The target is a halobacterial output domain-containing protein from Natronoarchaeum, possibly a single domain of it. The binder is a 126-residue nanobody, numbered sequentially rather than by an antibody scheme.

Target sequence: MDGTHSSAARATSADESPSAGPRSYDVPDGESPSRTVVTAVADALDVDPLSLPPLYDAIDPDALDAFLDSIEGSDHRLTFSYAGVSVEFDGASRLWISRA

Starting binder: QVQLQESGGGLVQAGGSLRLSCAASGNVSSIIYMGWYRQAPGKERELVASIYSNGGTKYADSVKGRFTISRDNAKNTVYLQMNSLKPEDTAVYYCAATVPQLIDGRPYIDLSQLYWGQGTQVTVSS

Folding the sequences together gives this model.
């Protein structure tokens, strides 16, 4: 007797501090920065990513990735507005989200 | 500050060619991105081609294989070679650029605020 029993994973969430300061996110290895923007902004706004406007409306995702590649190894910061927030990259692997 | 001036527009027959130029002046040594955009009557402005500081380029699908962007860093000028022109290429063509701005000693690039030229009309007749 051994039944395979699966239980639904229970999401346990605790609200982050309600601070108005920026929230930081890492771009996972092998993931494009542009894909991470959408998930990070959705998390920062506590919304379903599908409810966000397409990233393309603010910036071409492939153009963003190409831009970040072009400044790799520099100390430049790259910023743009999307979905009512400011997105700032410190290199291609870390981003910050703050209210504009 | 950076100023951008487009030239090279005009009237051309379908199948013809034009070369647009965008000359940058002012604090140009810091330009790290230049691109060409276009706006046809009744349409939103769209990216046509861009060139980055590492020499990389990107093109809209509608112009791939027909248009070529290039940059002369010594002249701070970007070119758009437009071949095999079609009537649907008719638009005002705008040059855009970005420069880093120092904020608390750090160079920032704001892709939501580009420097723009005044535009040059391209008209392709059938």
């Amino acid at each position: 007797m051994d039944g395979t029993h699966s239980s639904a994973a229970r999401a346990t969430s605790a609200d982050e501090s309600p601070s108005a300061g920026p929230r930081s996110y890492d771009v996972p290895d092998g993931e494009s920065p542009s894909r991470t923007v959408v998930t990070a902004v959705a998390d920062a706004l506590d919304v379903d990513p599908l409810s966000l406007p397409p990233l393309y409306d603010a910036i071409d995702p492939d153009a963003l990735d190409a831009f970040l590649d072009s400044i790799e190894g520099s100390d430049h910061r790259l910023t743009f507005s999307y979905a009512g927030v400011s997105v700032e990259f410190d290199g291609a692997s870390r981003l910050w989200i703050s209210r504009a | 500050q950076v100023q951008l001036q487009e030239s090279g527009g005009g009237l051309v027959q379908a199948g013809g060619s034009l070369r647009l130029s965008c000359a940058a002046s002012g604090n140009v040594s810091s330009i790290i991105y230049m691109g060409w955009y276009r706006q046809a009557p009744g349409k939103e402005r769209e990216l046509v081609a861009s060139i980055y500081s590492n020499g990389g380029t990107k093109y809209a699908d509608s112009v791939k294989g027909r248009f070529t962007i290039s940059r002369d860093n010594a002249k701070n000028t970007v070119y758009l070679q437009m071949n095999s022109l079609k009537p649907e290429d008719t638009a005002v063509y705008y040059c855009a650029a970005t420069v880093p701005q120092l904020i608390d000693g750090r160079p920032y690039i704001d892709l939501s605020q580009l420097y723009w030229g005044q535009g040059t009309q391209v008209t392709v007749s059938s």

The site combines a helical face, carrying the target's D62, A63, A66, F67, S70 and I71, with a strand running from R77 to S81. The binder's CDR1 and CDR2 rest against the helix, while CDR3 pairs with the strand through backbone hydrogen bonds. All structures and outcomes here come from computation, and none has been measured. Each design is built on the baseline, meaning the best design so far.

## Design 1: Y52R, N54H and P100A

Problem: Do Y52R, N54H and P100A cost any predicted binding?

Solution: Yes, a great deal. In the baseline, Y52 lies against the target's A66, F67 and S70, N54 touches S70, and P100 meets H76. The variant has no reliable pose, so we cannot trace the new side chains or blame any one mutation.

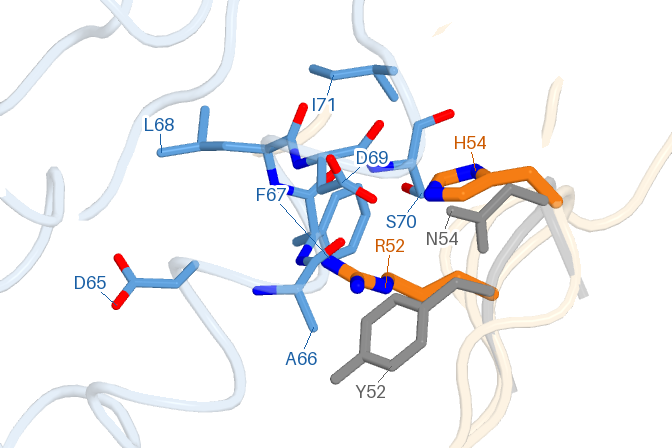
Y52R and N54H laid onto the baseline pose near target A66, F67 and S70, with old side chains gray, new ones orange and target residues blue. The close-ups each come from a single predicted structure, whose polar contacts are dashed; the text follows the consensus of the predictions, so the two can differ.

## Design 2: Y52V

Problem: Is the Y52V variant predicted to bind worse than the baseline?

Solution: Yes, it is worse. The model cannot place it with confidence. Valine is hydrophobic but short, and probably cannot cover the target's A66, F67 and S70 as the tyrosine ring does.

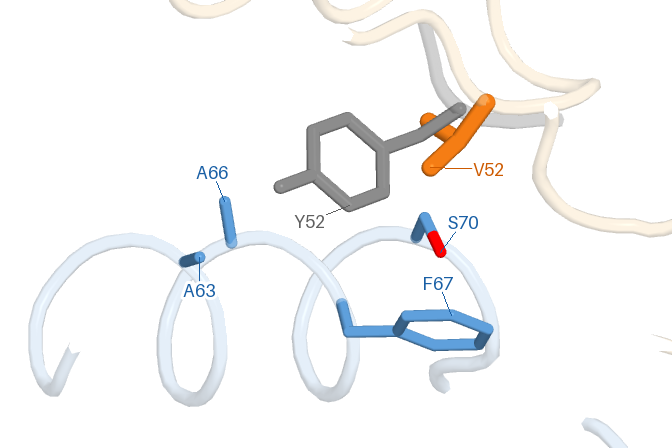
Y52V laid onto the baseline pose beside target A63, A66, F67 and S70.

## Design 3: Y52N

Problem: Does Y52N make a better binder in the prediction?

Solution: No, a far poorer one, again with an uncertain pose. Asparagine can hydrogen-bond, but it is small and polar, offering little to the greasy patch around the target's F67.

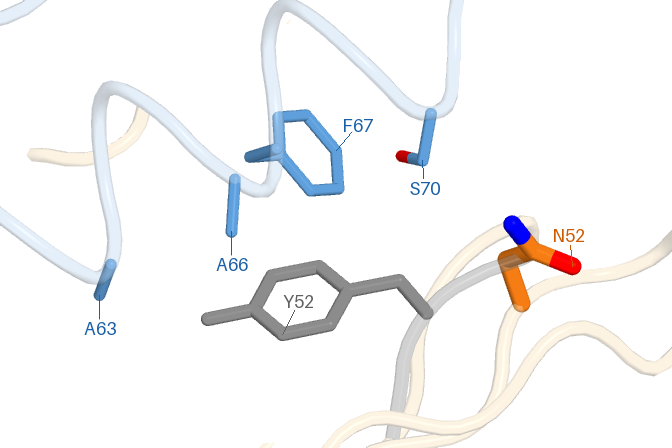
Y52N beside target A63, A66, F67 and S70.

## Design 4: Y33E

Problem: Is the computed effect of Y33E on affinity positive, negative or null?

Solution: About null, so Y33 stays. Glutamate at this CDR1 position touches the target's F67, as tyrosine does, suggesting that the ring is dispensable here. Elsewhere, the binder's I109 reaches target L78, while its Y108 and S112 loosen their hold on E88 and S81.

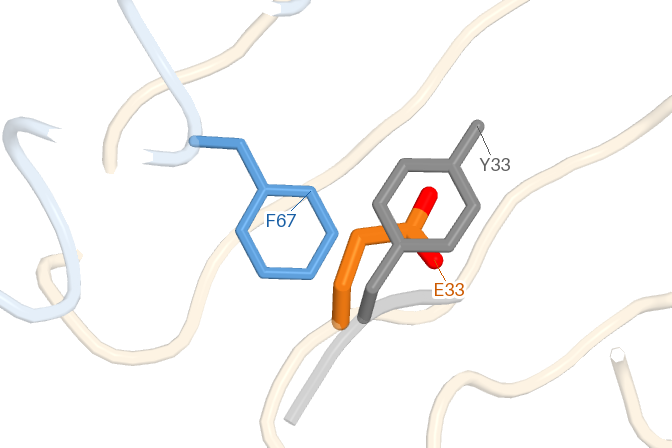
Y33E next to target F67.

## Design 5: Y52M

Problem: Would Y52M make predicted binding worse or better?

Solution: Worse, and no dependable pose emerges. Methionine has length and hydrophobicity, yet it also falls short. Taken with valine and asparagine, this suggests that the target's helix prefers tyrosine's broad, rigid ring, perhaps helped by its hydroxyl.

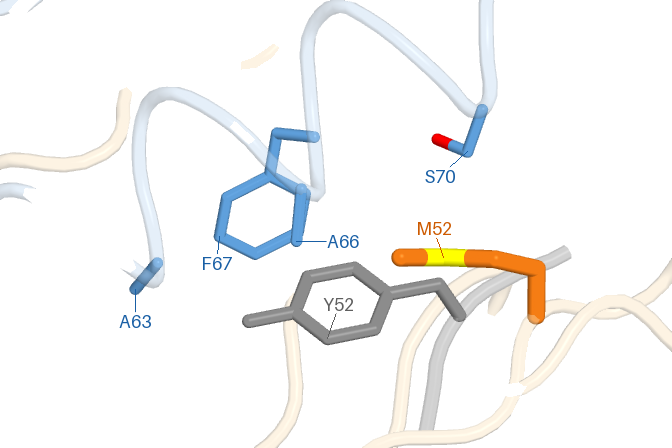
Y52M beside target A63, A66, F67 and S70.

## Design 6: K58Y

Problem: Does K58Y cost us anything in modelled binding?

Solution: No, it gains a great deal and becomes the baseline. Lysine at this CDR2 position forms a salt bridge with the target's D62. Tyrosine gives that up, but lies against D60, D62 and A63 and hydrogen-bonds to D60. An exposed salt bridge is often worth little, and a ring that covers more surface while still meeting an acid seems the better trade.

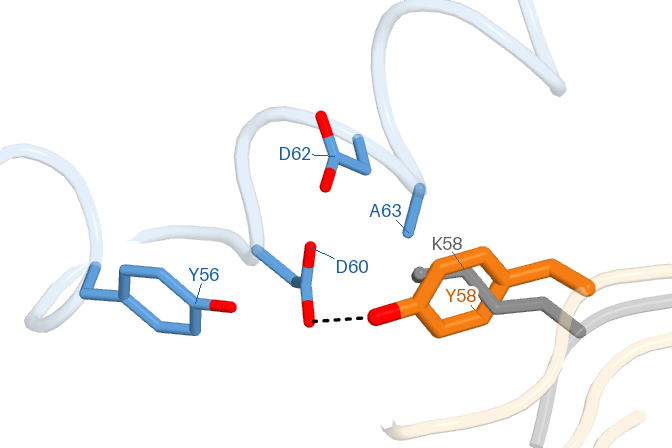
K58Y among target Y56, D60, D62 and A63.

## Design 7: Y108K

Problem: Is the Y108K variant expected to bind worse than the baseline?

Solution: No, it is roughly equivalent, and Y108 stays. This CDR3 tyrosine rests on the target's R77 and E88, whereas lysine touches T79 and forms a salt bridge with E88. The binder's I103 and R106 add hydrogen bonds to target R77 and D75, but its I32 leaves F67. The gains and losses appear to cancel.

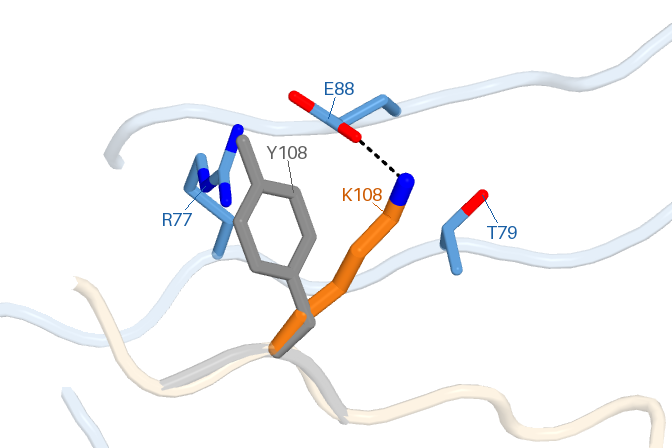
Y108K near target R77, T79 and E88.

## Design 8: Y58Q

Problem: Is the Y58Q version a better binder, as modelled?

Solution: No, a poorer one. Glutamine touches the target's D62 and A66, but loses A63 and all contact with D60, including the hydrogen bond. Polarity alone seems insufficient, and tyrosine's reach and flat face probably matter.

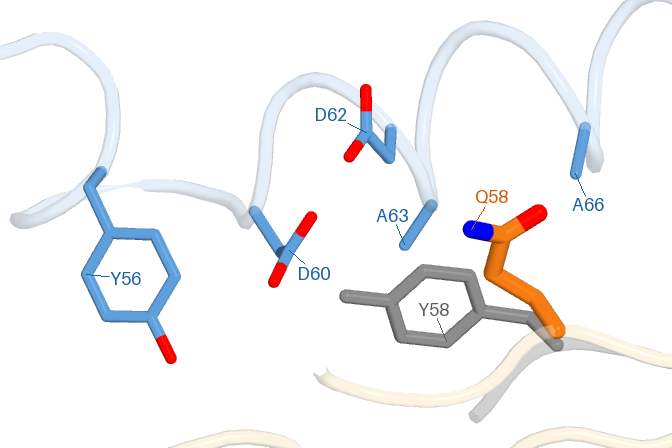
Y58Q among target Y56, D60, D62, A63 and A66.

## Design 9: L114K

Problem: Is the predicted effect of L114K positive, negative or null?

Solution: Negative. Neither leucine nor lysine at this CDR3 position keeps in contact with the target, so the interface offers no explanation. Leucine may help support the loop's shape, but that is a guess.

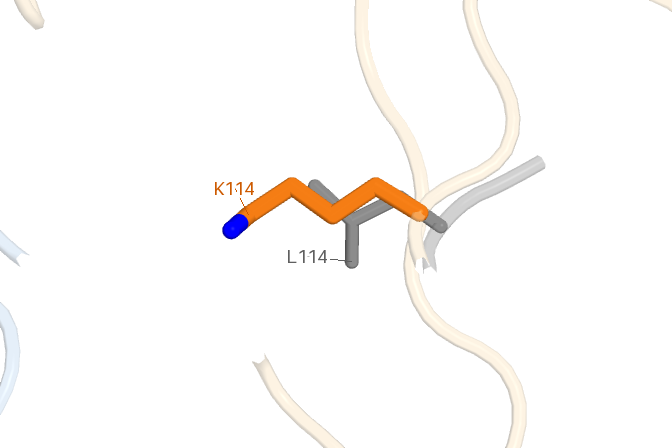
L114K, with no target residue close enough to draw.

## Design 10: Y108N, I109L and L111F

Problem: Would Y108N, I109L and L111F together weaken or strengthen computed binding?

Solution: They weaken it greatly. Within CDR3, N108 trades the target's R77 and E88 for a hydrogen bond to T79. L109 keeps F67 and H76 but loses I71, while F111 touches I59, F67 and L78 just as leucine does. The binder's T98 also leaves F67, and its E44 approaches the like-charged target D57. Backbone pairing survives, so side-chain fit may be the trouble, though no mutation can be singled out.

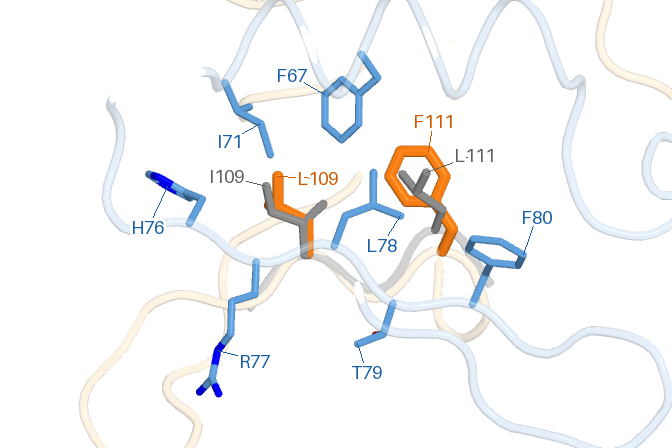
I109L and L111F against target F67, I71 and H76 to F80.

## Design 11: D110P

Problem: Does D110P cost any predicted binding?

Solution: Yes, it does. Aspartate only grazes the target's T79 and F80, and proline just brushes T79, so direct contacts say little. The position lies between the binder's strand-pairing I109 and L111, where proline's constrained backbone and missing amide hydrogen may be unwelcome.

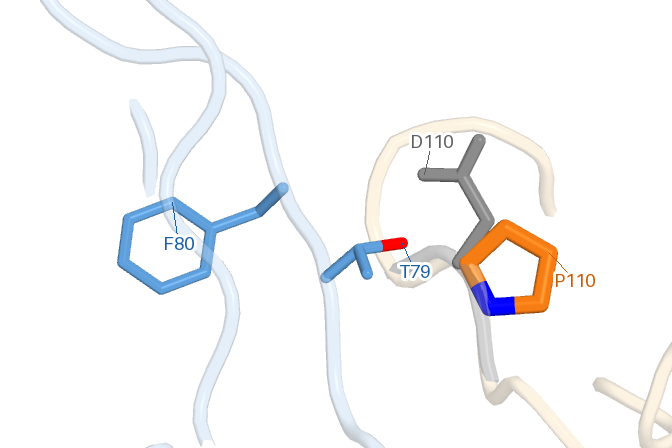
D110P beside target T79 and F80.

## Design 12: M34V, D104G and S112D

Problem: Is the variant with M34V, D104G and S112D predicted to bind worse than the baseline?

Solution: No, it is better, and all three mutations carry forward. Positions 34 in CDR1 and 104 in CDR3 have no lasting target contact before or after. S112 hydrogen-bonds to the backbone of the target's S81. Aspartate keeps that bond, adds one to the S81 side chain, and nestles against F80 and S81. The binder's I109 also gains target L78, while L111 loses I59. S112D offers the most visible explanation, but the others could contribute indirectly.

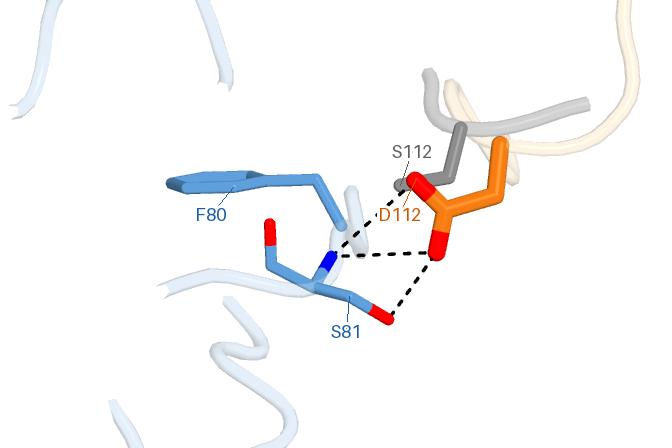
S112D beside target F80 and S81.

## Design 13: N54G, Y58W and Y108F

Problem: Do N54G, Y58W and Y108F give a better binder in the model?

Solution: No, a far poorer one, with no trustworthy pose. Glycine removes the side chain that meets the target's S70, tryptophan replaces the tyrosine bonded to D60 with a bulkier ring, and phenylalanine drops the hydroxyl from the ring beside R77 and E88. Any of these could matter.

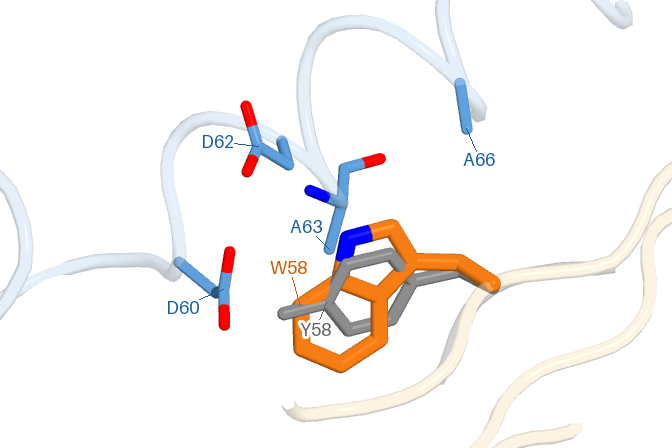
Y58W laid onto the baseline pose near target D60, D62, A63 and A66.

## Design 14: Y52R, T98I and I109V

Problem: Is the expected effect of Y52R, T98I and I109V on affinity positive, negative or null?

Solution: Strongly negative. R52 hydrogen-bonds to the target's S70, but gives up tyrosine's packing on A66 and F67 and its hydrogen bond to the A63 backbone. I98, in CDR3, touches F67 as threonine does. The shorter V109 keeps the strand pairing and L78 but loses F67, I71 and H76, and the binder's L111 shifts from F67 to F80. Together, the mutations strip much of the cover from target F67, a likely source of the drop.

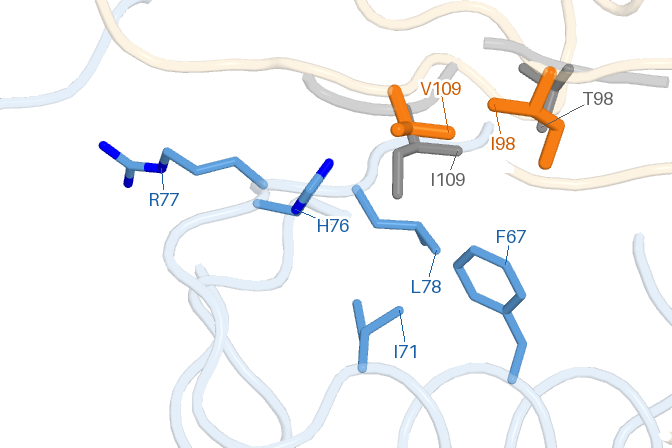
I109V and T98I near target F67, I71, H76, R77 and L78.

## Design 15: I32M, R106K and Y108D

Problem: Would I32M, R106K and Y108D make modelled binding worse or better?

Solution: Worse. In CDR1, M32 moves from the target's F67 to H76. R106 sits close to the like-charged target R77, and its lysine replacement stays by R77 while reaching D75 and forming a salt bridge with D90. D108 hydrogen-bonds to T79 but brings a negative charge near E88, and the binder's I109 loses I71 and L78. Repulsion and lost packing plausibly outweigh the new polar contacts.

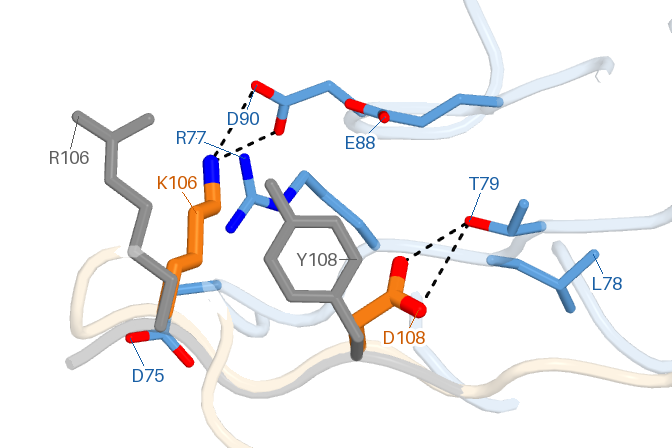
R106K and Y108D near target D75, R77, L78, T79, E88 and D90.

## Design 16: Y52D, Y108L and D112E

Problem: Do Y52D, Y108L and D112E cost anything in predicted binding?

Solution: Yes, heavily. D52 retains only the target's S70, losing A63, A66 and F67. L108 lies along R77, L78 and T79 but leaves E88, and E112 keeps the hydrogen bonds to S81 but loses F80. Despite some new packing elsewhere, the binder's I32, N54 and Y58 also lose packing on the target. Earlier results make Y52D the leading suspect, though it is not tested alone.

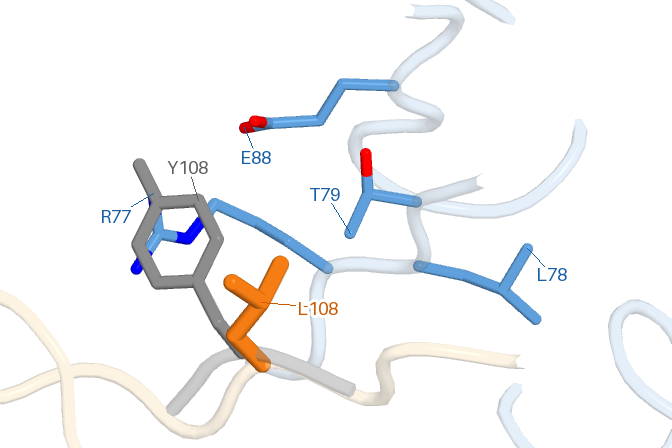
Y108L near target R77, L78, T79 and E88.

## Design 17: D112N

Problem: Is the D112N variant computed to bind worse than the baseline?

Solution: Yes, it is worse. Asparagine preserves the hydrogen bonds to the target's S81 but no longer fits snugly against F80 and S81, and the binder's I109 loses target L78. The two side chains are nearly the same shape, so the charged carboxylate may make stronger bonds or seat the loop better.

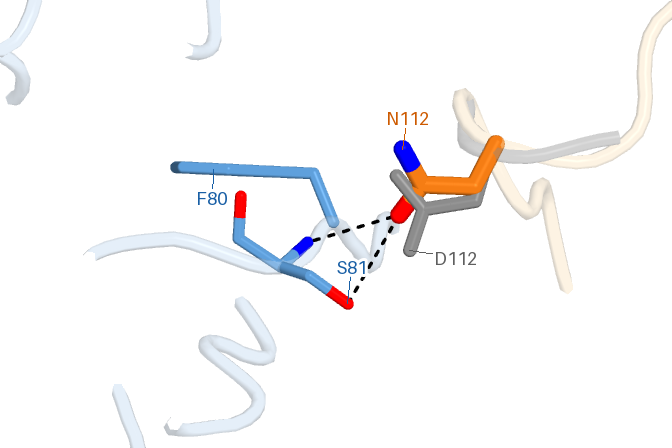
D112N beside target F80 and S81.

## What this target wants

The best overall is design 12, which carries M34V, K58Y, D104G and S112D. It has a confidently modelled interface and is predicted to bind far better than the starting nanobody.

Final binder: QVQLQESGGGLVQAGGSLRLSCAASGNVSSIIYVGWYRQAPGKERELVASIYSNGGTYYADSVKGRFTISRDNAKNTVYLQMNSLKPEDTAVYYCAATVPQLIGGRPYIDLDQLYWGQGTQVTVSS

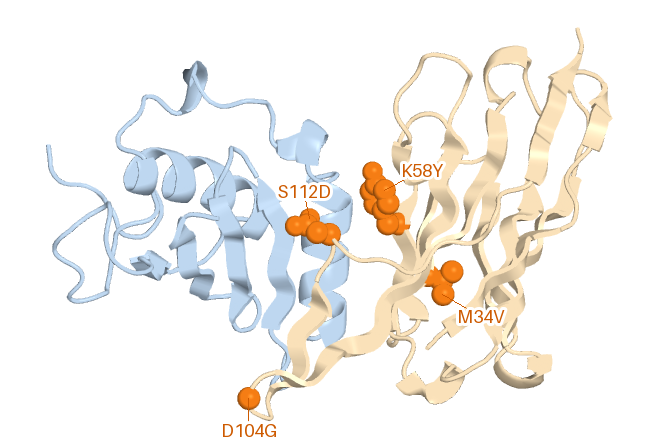
The final complex, with the target pale blue, the binder pale orange and side chains that differ from the start as orange spheres.

On the helical face, the predictions favor tyrosine at binder positions 52 and 58. Y52 covers the target's A66, F67 and S70, and every design that replaces it fares worse. Y58 spans target D60, D62 and A63 and hydrogen-bonds to D60, outperforming lysine and glutamine.

Along the strand, they favor backbone pairing with target R77 and T79, with the binder's hydrophobic I109 and L111 packed against F67 and L78, although those two are only ever changed alongside other mutations. Aspartate at binder position 112 suits target F80 and S81 better than asparagine does. There is some freedom at binder position 33, which tolerates glutamate, and at 108, which tolerates lysine.

The predictions discourage uncovering target F67, putting proline at binder position 110 or lysine at 114 and, more tentatively, placing an acid beside target E88.